Questions on a Designed Binder for a Uma2 Family Endonuclease

The target is a Uma2 family endonuclease from an Armatimonadota bacterium.

Target sequence: MTLAENPRTEERFTTWTDWNGYLQILEAFKGRRIKITYDRGALELLTPSWLHESIKRYLAQLLDAACYQKDFDYTPGGSTTFRRQLLDRGLEPDECYFFSHPEQIGDHLTPEEMPPPDLAVEVEISRSSLDRLSIYQALGVPEVWCYSIEHTLRILRLGSDGYRAVKSSSYFPELPPDEVCGFVQLGLRKRSNAMLRAFGEWLARRAP

Starting binder sequence: MSKEEIKKFFRAFLKFMEELISVLGGNGLFDSLKEFIEHPEDIDVDFEKEDNTVYLTLRHGDLKMEFQVTDDEDLE

Backbone model:
Amino acid sequence: MTLAENPRTEERFTTWTDWNGYLQILEAFKGRRIKITYDRGALELLTPSWLHESIKRYLAQLLDAACYQKDFDYTPGGSTTFRRQLLDRGLEPDECYFFSHPEQIGDHLTPEEMPPPDLAVEVEISRSSLDRLSIYQALGVPEVWCYSIEHTLRILRLGSDGYRAVKSSSYFPELPPDEVCGFVQLGLRKRSNAMLRAFGEWLARRAP
Amino acid sequence: MSKEEIKKFFRAFLKFMEELISVLGGNGLFDSLKEFIEHPEDIDVDFEKEDNTVYLTLRHGDLKMEFQVTDDEDLE
Repeated sequence: MTLAENPRTEERFTTWTDWNGYLQILEAFKGRRIKITYDRGALELLTPSWLHESIKRYLAQLLDAACYQKDFDYTPGGSTTFRRQLLDRGLEPDECYFFSHPEQIGDHLTPEEMPPPDLAVEVEISRSSLDRLSIYQALGVPEVWCYSIEHTLRILRLGSDGYRAVKSSSYFPELPPDEVCGFVQLGLRKRSNAMLRAFGEWLARRAP
Repeated sequence: MSKEEIKKFFRAFLKFMEELISVLGGNGLFDSLKEFIEHPEDIDVDFEKEDNTVYLTLRHGDLKMEFQVTDDEDLE
């Protein structure tokens, strides 16, 4: 059923196509665990490793818990495809979030009508052959989190000259990158409940 | 790379291509893939290993395809 034969490996395949080929690939792989990136003719297929999927899930659990703790309304977008024919580009984040107008996001929107998310999350176990940040920039995504296989987290904010690394998230100023990485690693060692319990206690100690 | 490591990588590549063709079968193949399939003897093949990633690059003229496998075992 899945393409991955070894859950400890991550596979990427890069080739060339056009916009219509990209749409055909998206339809053909619908419902499969394949991440698809398209940039002006270049196409990349990614079969994520177990580690990739685990980190993605733990990051989402932490962000969801942080939103709940501070009563911060949102719509989670998951790995929704964002694509624009006029930009000849499309991709799927690992996770994404809508904070500005969460009530306007739903299944009534086509992929082209879907506004860019406020936050996209990227897990980087292997290196993409495509410049995914350039795609996010063209879409106008204000903030991107890049979590590396070395357990570092870069928070990137879109400015006039592209993305730059910042020390603090616009949406989660209470979450220092190193602390987030520590909780993800706790999740990898001790699983979700241990991670979320420690994180919840940590958040409570920081509350006014 | 050892012969065993090369064989393991090629099996992963062949399994990936088999699944890709299976998924695309009802929708046809891209023109770029047709060039590689129709003239396999003209394909330039390049192997490279960098850190925990193995790269296979296939070239035919100006067309390039790349398959890579990243093993996350070395981080433990």

Everything said here about binding, structures and outcomes alike, is a structure prediction model's presumably reasonable guess; none of it has been measured.

1. Problem: Can I order V23A/L75Y without worrying about losing predicted binding? Here the parent sequence is the starting binder.
Solution: Yes, binding is predicted to hold about steady, though the parent sequence stays unchanged. V23, on the binder's first helix, lies against the target's A28, F29 and R32; alanine keeps only F29. L75, in the C-terminal loop, touches target I149, and tyrosine adds E150. Elsewhere, binder M65 loses target T15 and binder D71 loses target T9. Perhaps the larger side chain at 75 offsets the smaller one at 23, but the pair was not separated.

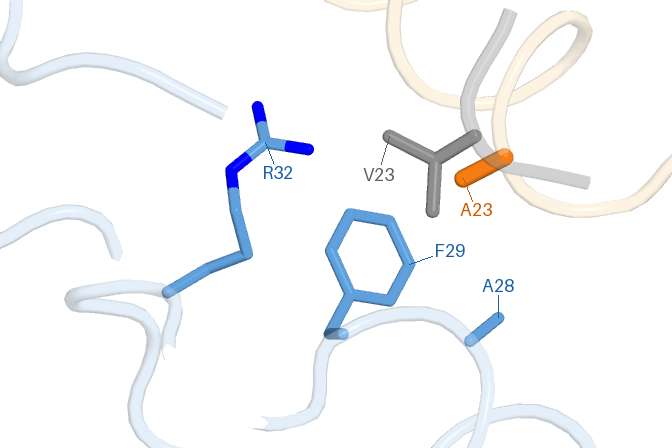
Close-up of V23A, with the old side chain in gray, the new one in orange and target residues A28, F29 and R32 in blue. Throughout, dashed lines are the polar contacts of just the one model drawn; the text follows the consensus of the predictions, so the two can differ.

2. Problem: Comment on whether F16N/E19L/D71Q favours or disfavours binding to the target, again starting from the original binder.
Solution: It is predicted to disfavour binding, so none of the three is kept. F16, on helix 1, sits among the target's L3, F13 and L45; asparagine keeps only a light touch on L3. E19 gives up contact with L3 and a salt bridge to target R32, and leucine turns to A28 and F29 instead. D71, at the end of the last strand, rests on T9, where glutamine makes only slight contact with R8 and T9. The whole binder also shifts in the model, and S32 loses its hydrogen bond to the backbone of target W16. A polar asparagine is probably a poor match for the greasy pocket around F13, but the replacements came together and the blame cannot be divided.

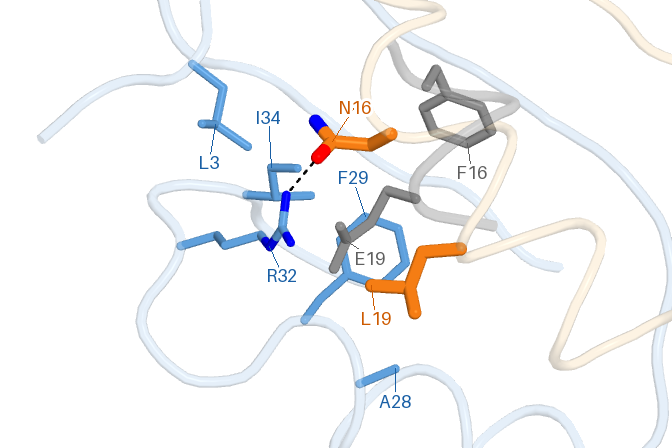
Close-up of F16N and E19L, with the old binder laid onto the new pose and target residues L3, A28, F29, R32 and I34 drawn.

3. Problem: Suppose someone swapped in E66I/D72L. Would that be an upgrade for predicted binding?
Solution: Yes, an upgrade by prediction, and both replacements are carried into the parent sequence. Position 66 is on the strand that pairs with the target's edge strand. Isoleucine keeps the backbone pairing with target T14 but loses the glutamate's hydrogen bond to S129. D72, in the loop after that strand, pairs through its backbone with target R8 and also touches L51; leucine shows only a faint contact with T9. Elsewhere, binder F16 gains target M1 and binder K64 gains target W16, while M65, V69 and D71 each lose a neighbour. The direct contacts at 66 and 72 shrink, so they do not explain the gain, and neither replacement can be credited alone.

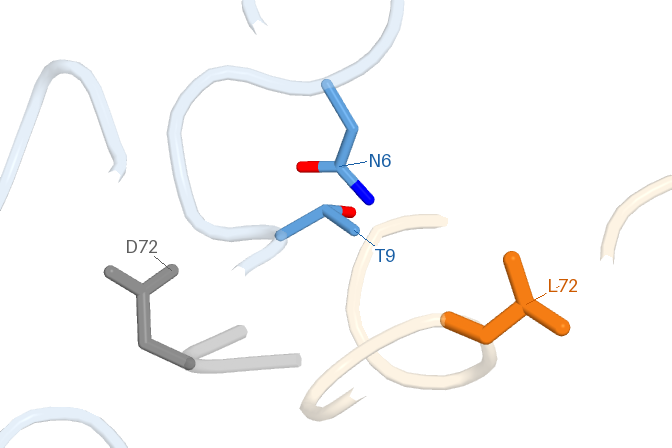
Close-up of D72L, with the old binder laid onto the new pose and target residues N6 and T9 drawn.

4. Problem: Can I order F30Q without worrying about losing predicted binding, now that I66 and L72 are in the parent sequence?
Solution: No, binding likely drops in the model, and F30 stays. This phenylalanine, on the short second helix, lies against the target's T15 and I25. Glutamine holds no lasting contact with the target. Small gains appear elsewhere, with binder F16 reaching L3, L29 reaching T15 and V69 reaching T9, but they do not rescue the mutant. Because this is a single replacement, the loss belongs to position 30. The likely reason is that a polar side chain gives up the greasy contact with I25.

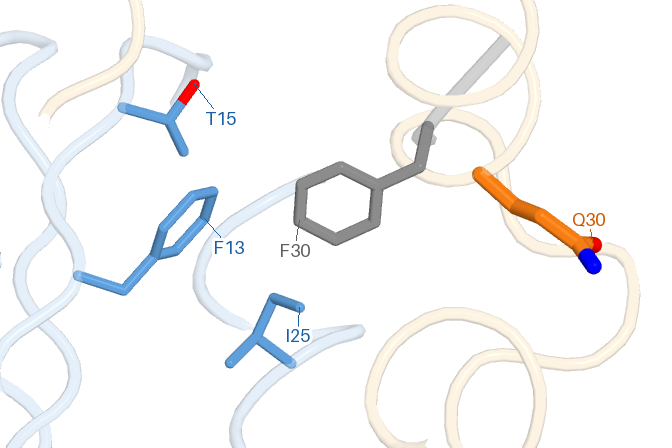
Close-up of F30Q, with target residues F13, T15 and I25 drawn.

5. Problem: Comment on whether K15F/F16L/Q68Y favours or disfavours binding to the target.
Solution: It is predicted to disfavour binding strongly, and the parent sequence is unchanged. In the parent, K15 touches target T2, and F16 beside it covers M1 and F13. Q68, on the last strand, pairs backbone to backbone with target R12, lies along that residue, and sends a side-chain hydrogen bond to the backbone of R127. For the mutant the model finds no placement it trusts, so any new contacts cannot be read. Tyrosine is much bulkier than glutamine and may not fit between R12 and R127, but the other two replacements could be just as much at fault.

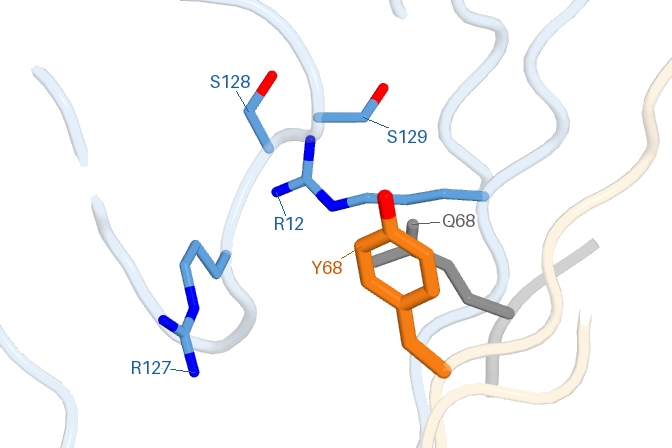
Close-up of Q68Y, with the variant laid onto the earlier design's pose and target residues R12, R127, S128 and S129 drawn.

6. Problem: Suppose someone swapped in E19K/I66D/L75A. Would that be an upgrade for predicted binding?
Solution: No, a downgrade in the model, and all three are dropped. At 19, glutamate touches target M1, while lysine moves to L3. At 66, aspartate keeps the backbone pairing with target T14. At 75, leucine reaches target N6, and alanine, probably because it is too short, reaches nothing. Binder F16 also loses M1 and K64 loses W16, although V69 gains T9 and E73 gains R8. The trio does not show which change costs most.

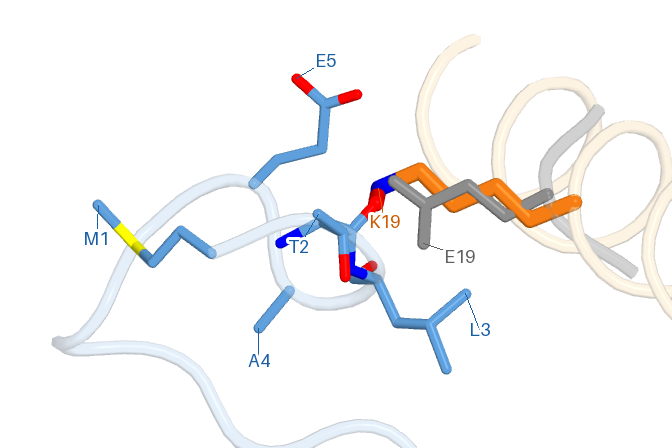
Close-up of E19K, with target residues M1, T2, L3, A4 and E5 drawn.

7. Problem: Can I order F16H/M65R/L72M without worrying about losing predicted binding?
Solution: No, binding is expected to drop heavily, and the parent sequence keeps F16, M65 and L72. Histidine at 16 trades the greasy contacts with target M1 and F13 for a hydrogen bond to E11. Arginine at 65 stays on F13 and adds T15, including a hydrogen bond. Methionine at 72 touches T9 as lightly as leucine did. Binder L24, N27 and V69 even gain contacts, with target F29, Q24 and T9. The most visible loss is at 16, where a smaller, more polar ring probably suits M1 and F13 less well, though the trio leaves that unproven.

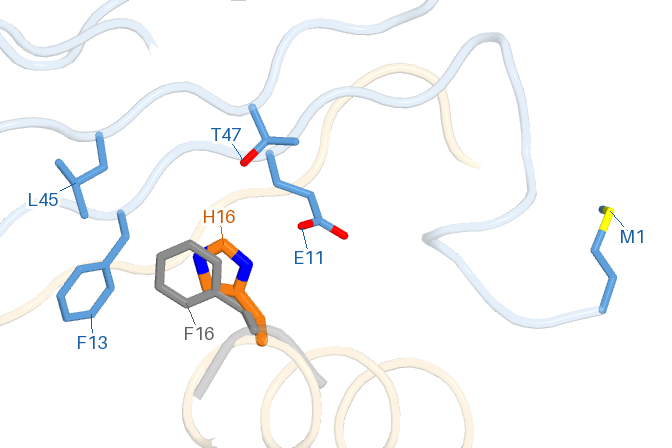
Close-up of F16H, with target residues M1, E11, F13, L45 and T47 drawn.

8. Problem: Comment on whether L29Y/Q68H favours or disfavours binding to the target.
Solution: It is predicted to disfavour binding, so L29 and Q68 remain. L29, on helix 2, only grazes target Q24; tyrosine there makes fuller contact with Q24, adds G21 and forms a hydrogen bond to D18. Histidine at 68 keeps the backbone pairing and contact with target R12 but loses the side-chain hydrogen bond to the backbone of R127. The added contacts on helix 2 do not compensate. The missing R127 link is a plausible cause, but tyrosine at 29 has not been ruled out.

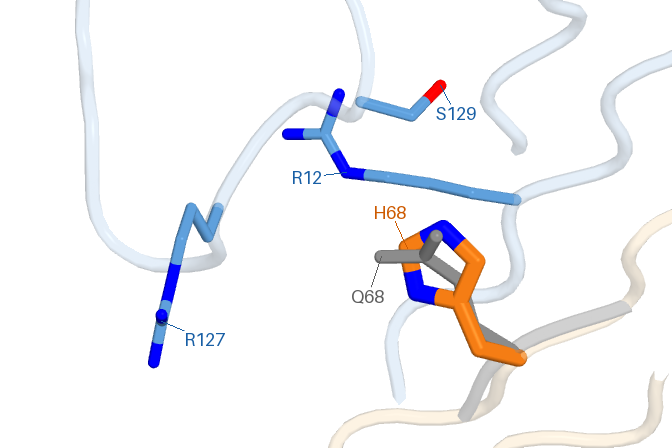
Close-up of Q68H, with target residues R12, R127 and S129 drawn.

9. Problem: Suppose someone swapped in K64G/Q68M/D71Q. Would that be an upgrade for predicted binding?
Solution: No, a steep downgrade by prediction, and the parent sequence stands. All three positions lie on the last strand. K64 bonds through its backbone to target T15 and lies against W16. Q68 holds R12 and the backbone of R127. D71 forms a salt bridge with target R8 and a backbone hydrogen bond to N6. The model gives no dependable placement for the mutant, so its own contacts are unknown. Glutamine has no charge with which to keep the salt bridge to R8, but the damage cannot be assigned to one replacement.

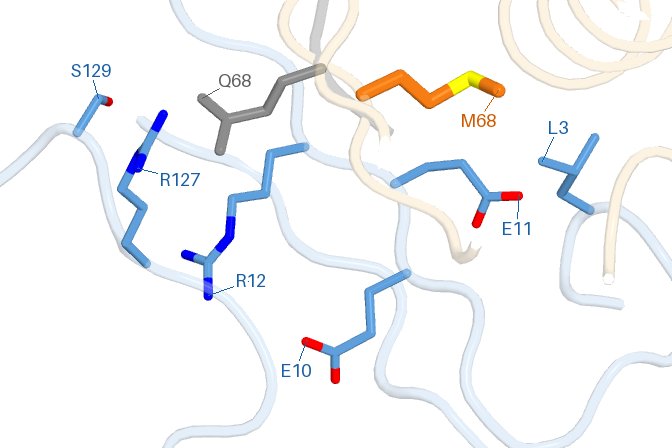
Close-up of Q68M, with target residues L3, E10, E11, R12, R127 and S129 drawn.

10. Problem: Can I order A12N/F16Y/E19D without worrying about losing predicted binding?
Solution: Yes, binding should hold about steady in the model, though nothing is carried forward. A12, on helix 1, only brushes target E11, and asparagine loses even that. Tyrosine at 16 keeps both M1 and F13, and aspartate at 19 keeps M1. Binder V69 and E73 pick up T9 and R8, while F30 lets go of I25. Tyrosine retains an aromatic ring, which may be why position 16 keeps its neighbours.

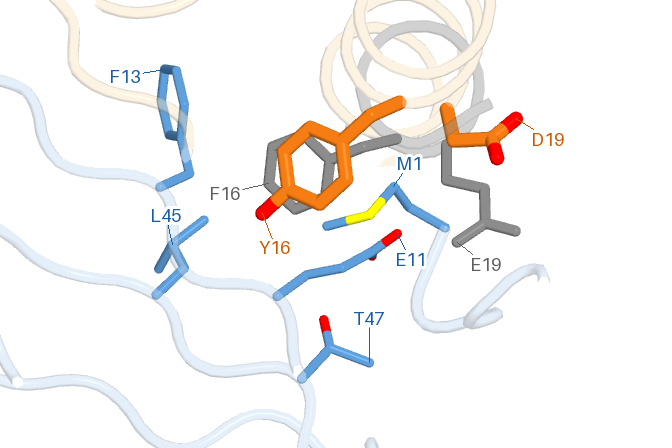
Close-up of F16Y and E19D, with target residues M1, E11, F13, L45 and T47 drawn.

11. Problem: Comment on whether E19Y favours or disfavours binding to the target.
Solution: It is predicted to favour binding, and Y19 joins I66 and L72 in the parent sequence. Glutamate at this helix 1 position touches only target M1. Tyrosine leaves M1 and settles against F29 and I34. Nearby, binder L24 also gains F29, and L75 gains T9, while F16 loses M1 and F30 loses I25. As a single replacement, the gain belongs to position 19. An aromatic side chain probably suits the greasy F29 and I34 better than a charged one.

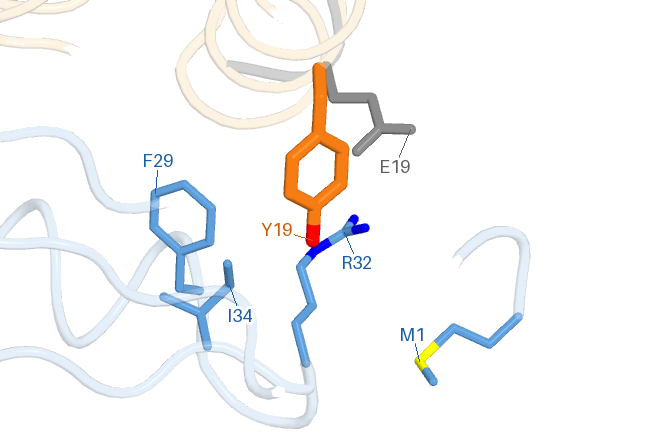
Close-up of E19Y, with target residues M1, F29, R32 and I34 drawn.

12. Problem: Suppose someone swapped in G28D. Would that be an upgrade for predicted binding?
Solution: No, more of a wash in the model, and G28 stays for now. This residue opens helix 2 and just grazes target Q24, as does the aspartate. The differences lie on the far strand: K64 gains a backbone hydrogen bond to T15, V69 gains T9, and L72 pairs through its backbone with R8. In exchange, D71 loses its contact and salt bridge with target R8 and its backbone bond to T9. These gains and losses may roughly cancel.

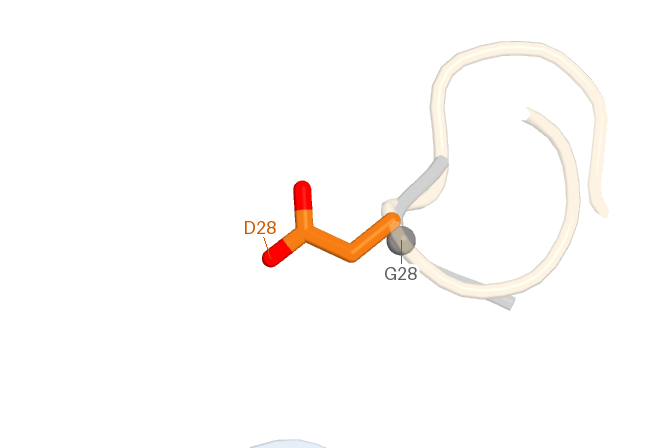
Close-up of G28D, where no target residue is near enough to be drawn.

13. Problem: Can I order Y19F/Q68Y without worrying about losing predicted binding?
Solution: No, binding likely drops a great deal by prediction, and Y19 and Q68 are retained. Phenylalanine at 19 keeps target F29 and I34 and adds R32. Tyrosine at 68 keeps R12 but gives up the backbone of R127, bonding instead to E44 and to both the side chain and backbone of S129. Binder D71 also loses its salt bridge with R8. Since position 19 keeps its contacts, the bulkier residue at 68 is the likelier culprit, but that is inference from a pair. New hydrogen bonds alone do not secure a good prediction.

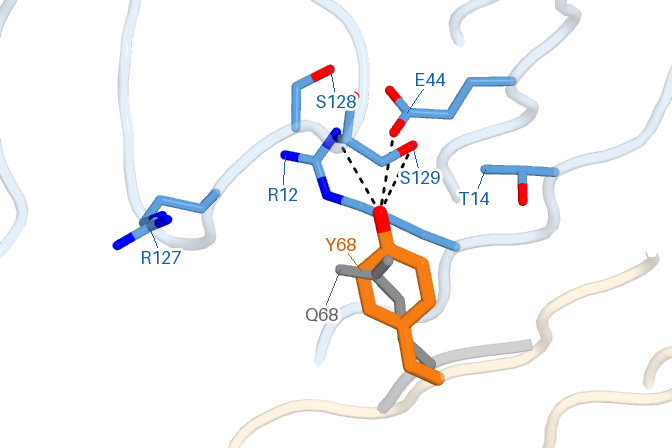
Close-up of Q68Y, with target residues R12, T14, E44, R127, S128 and S129 drawn.

14. Problem: Comment on whether L20A favours or disfavours binding to the target.
Solution: It is predicted to do neither, and L20 stays in the parent sequence. Leucine here, in the middle of helix 1, covers target F13 and F29. Alanine is much smaller and manages only a slight touch on F29. The contacts alone would suggest a cost, yet the model shows none to speak of, and nothing in them explains why.

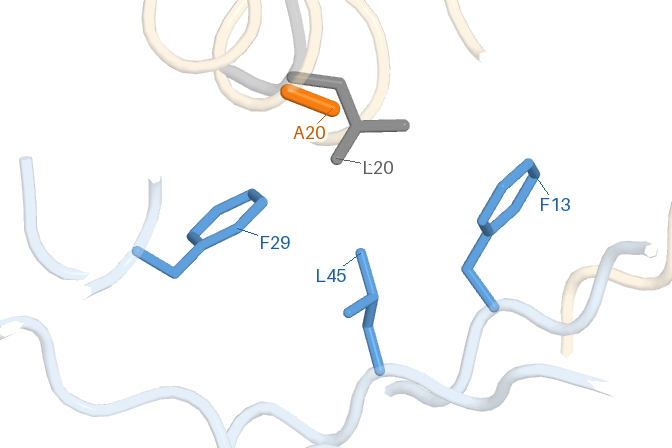
Close-up of L20A, with target residues F13, F29 and L45 drawn.

15. Problem: Suppose someone swapped in N27T/G28D/L29F. Would that be an upgrade for predicted binding?
Solution: Yes, an upgrade in the model, and all three enter the parent sequence. Threonine at 27 brushes target Q24, where asparagine had no lasting contact. Aspartate at 28 forms a backbone hydrogen bond to Q24. Phenylalanine at 29 keeps leucine's neighbours, T15 and I25. K64, V69 and L72 gain contacts with T15, T9 and R8, while D71 loses R8 and T9, just as with G28D alone. That single replacement was roughly neutral, so the gain seems to need T27, F29 or the combination; a larger aromatic surface at 29 is one possible reason.

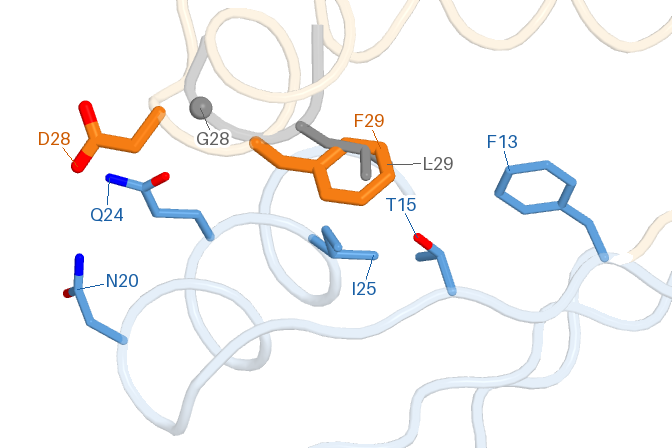
Close-up of L29F and G28D, with target residues F13, T15, N20, Q24 and I25 drawn.

16. Problem: Can I order K64M/V69L without worrying about losing predicted binding?
Solution: No, binding is predicted to drop, and K64 and V69 stay. K64 holds T15 through its backbone and lies on W16; methionine pairs with T14 instead, a partnership that I66 loses. Leucine at 69 keeps T9 but not E11. The binder's pose moves: F16 swaps L45 for E11 and R12, Y19 gains R32, and L20 loses F29. The altered strand pairing is a likely part of the problem, though either replacement could have caused it.

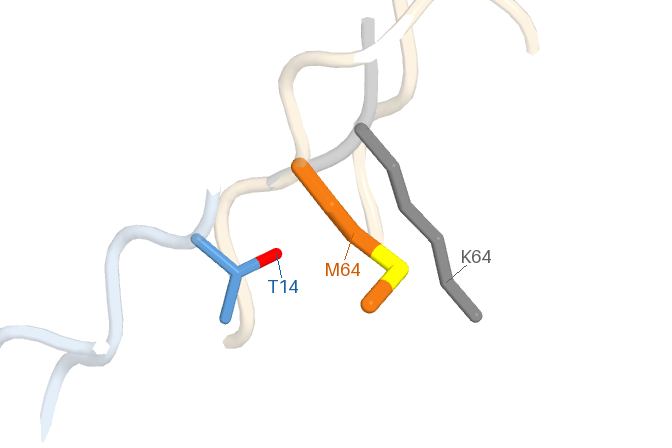
Close-up of K64M, with the old binder laid onto the new pose and target residue T14 drawn.

17. Problem: Comment on whether K8R/V23A/E73S favours or disfavours binding to the target.
Solution: It is predicted to disfavour binding, and none of the three is kept. Binder K8 lightly touches target N6, and arginine loses it. V23 covers A28, F29 and R32, while alanine keeps only F29. E73, in the C-terminal loop, rests on target R8, which serine scarcely reaches. Binder F29 also loses I25, and L72 loses L51. Serine lacks the negative charge that suits R8, but the three effects cannot be separated.

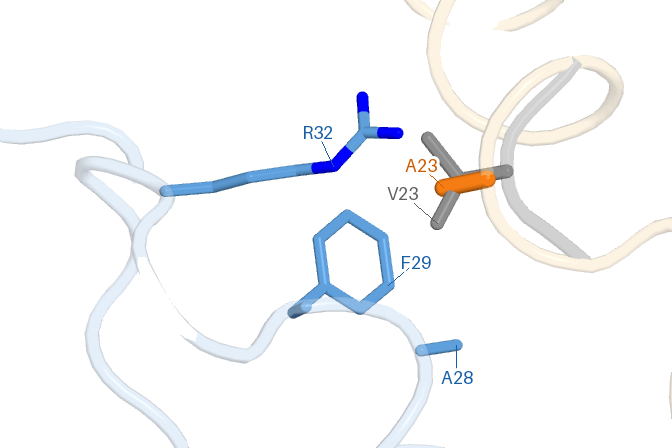
Close-up of V23A, with target residues A28, F29 and R32 drawn.

18. Problem: Suppose someone swapped in F67M. Would that be an upgrade for predicted binding?
Solution: No, a severe downgrade by prediction, and F67 stays. This residue sits mid-strand against target E11 and F13, and methionine touches the same two. The listed contacts therefore do not explain the drop, which belongs to this one replacement. Losing the aromatic ring beside F13 is a possible reason.

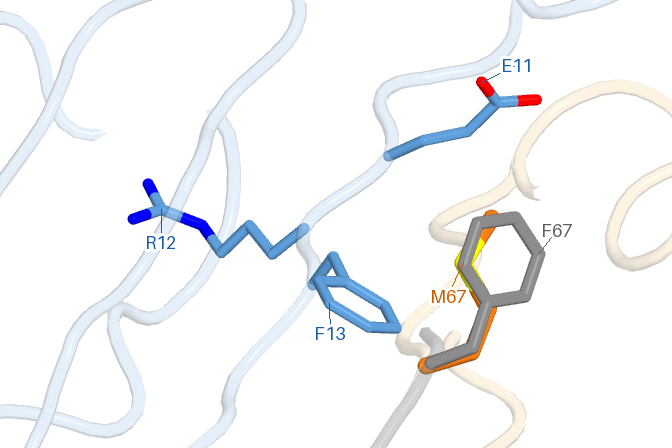
Close-up of F67M, with target residues E11, R12 and F13 drawn.

The best design overall is the last parent sequence, which differs from the start by E19Y/N27T/G28D/L29F/E66I/D72L and is predicted to bind far better.

Final binder sequence: MSKEEIKKFFRAFLKFMEYLISVLGGTDFFDSLKEFIEHPEDIDVDFEKEDNTVYLTLRHGDLKMIFQVTDLEDLE

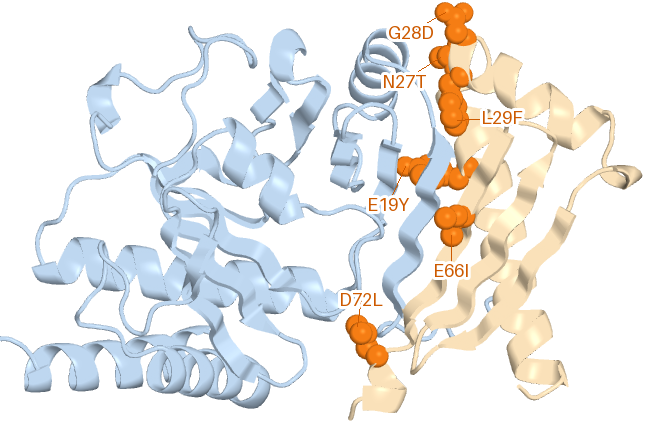
The whole final complex, with the target in pale blue, the binder in pale orange and the side chains that differ from the start as orange spheres.

What does this target want from a binder? The predictions favor a strand, roughly 64 to 72, that pairs with the target's edge strand from R8 to T15. Within it, keep F67 aromatic, since methionine alone is costly. Keep glutamine at 68, where it holds R12 and the backbone of R127; histidine, methionine and tyrosine all appear only in losing mutants, though never alone. Isoleucine at 66 and leucine at 72 are favored as a pair.

On helix 1, the predictions favor an aromatic residue at 16 against F13: tyrosine appears in a neutral mutant, while asparagine, leucine and histidine appear only in losing ones. Tyrosine at 19, facing F29 and I34, is the clearest single gain. Positions 20 and 23 look more forgiving: L20A is neutral alone, and V23A appears in one neutral and one losing mutant.

On helix 2, keep a greasy aromatic at 30, since glutamine alone loses binding in the model. The T27, D28 and F29 set is favored together, with D28 alone roughly neutral.

Avoid polar replacements where the binder meets F13 or I25, and be wary of removing the acids at 71 and 73 near R8, though that last warning rests only on combined mutants.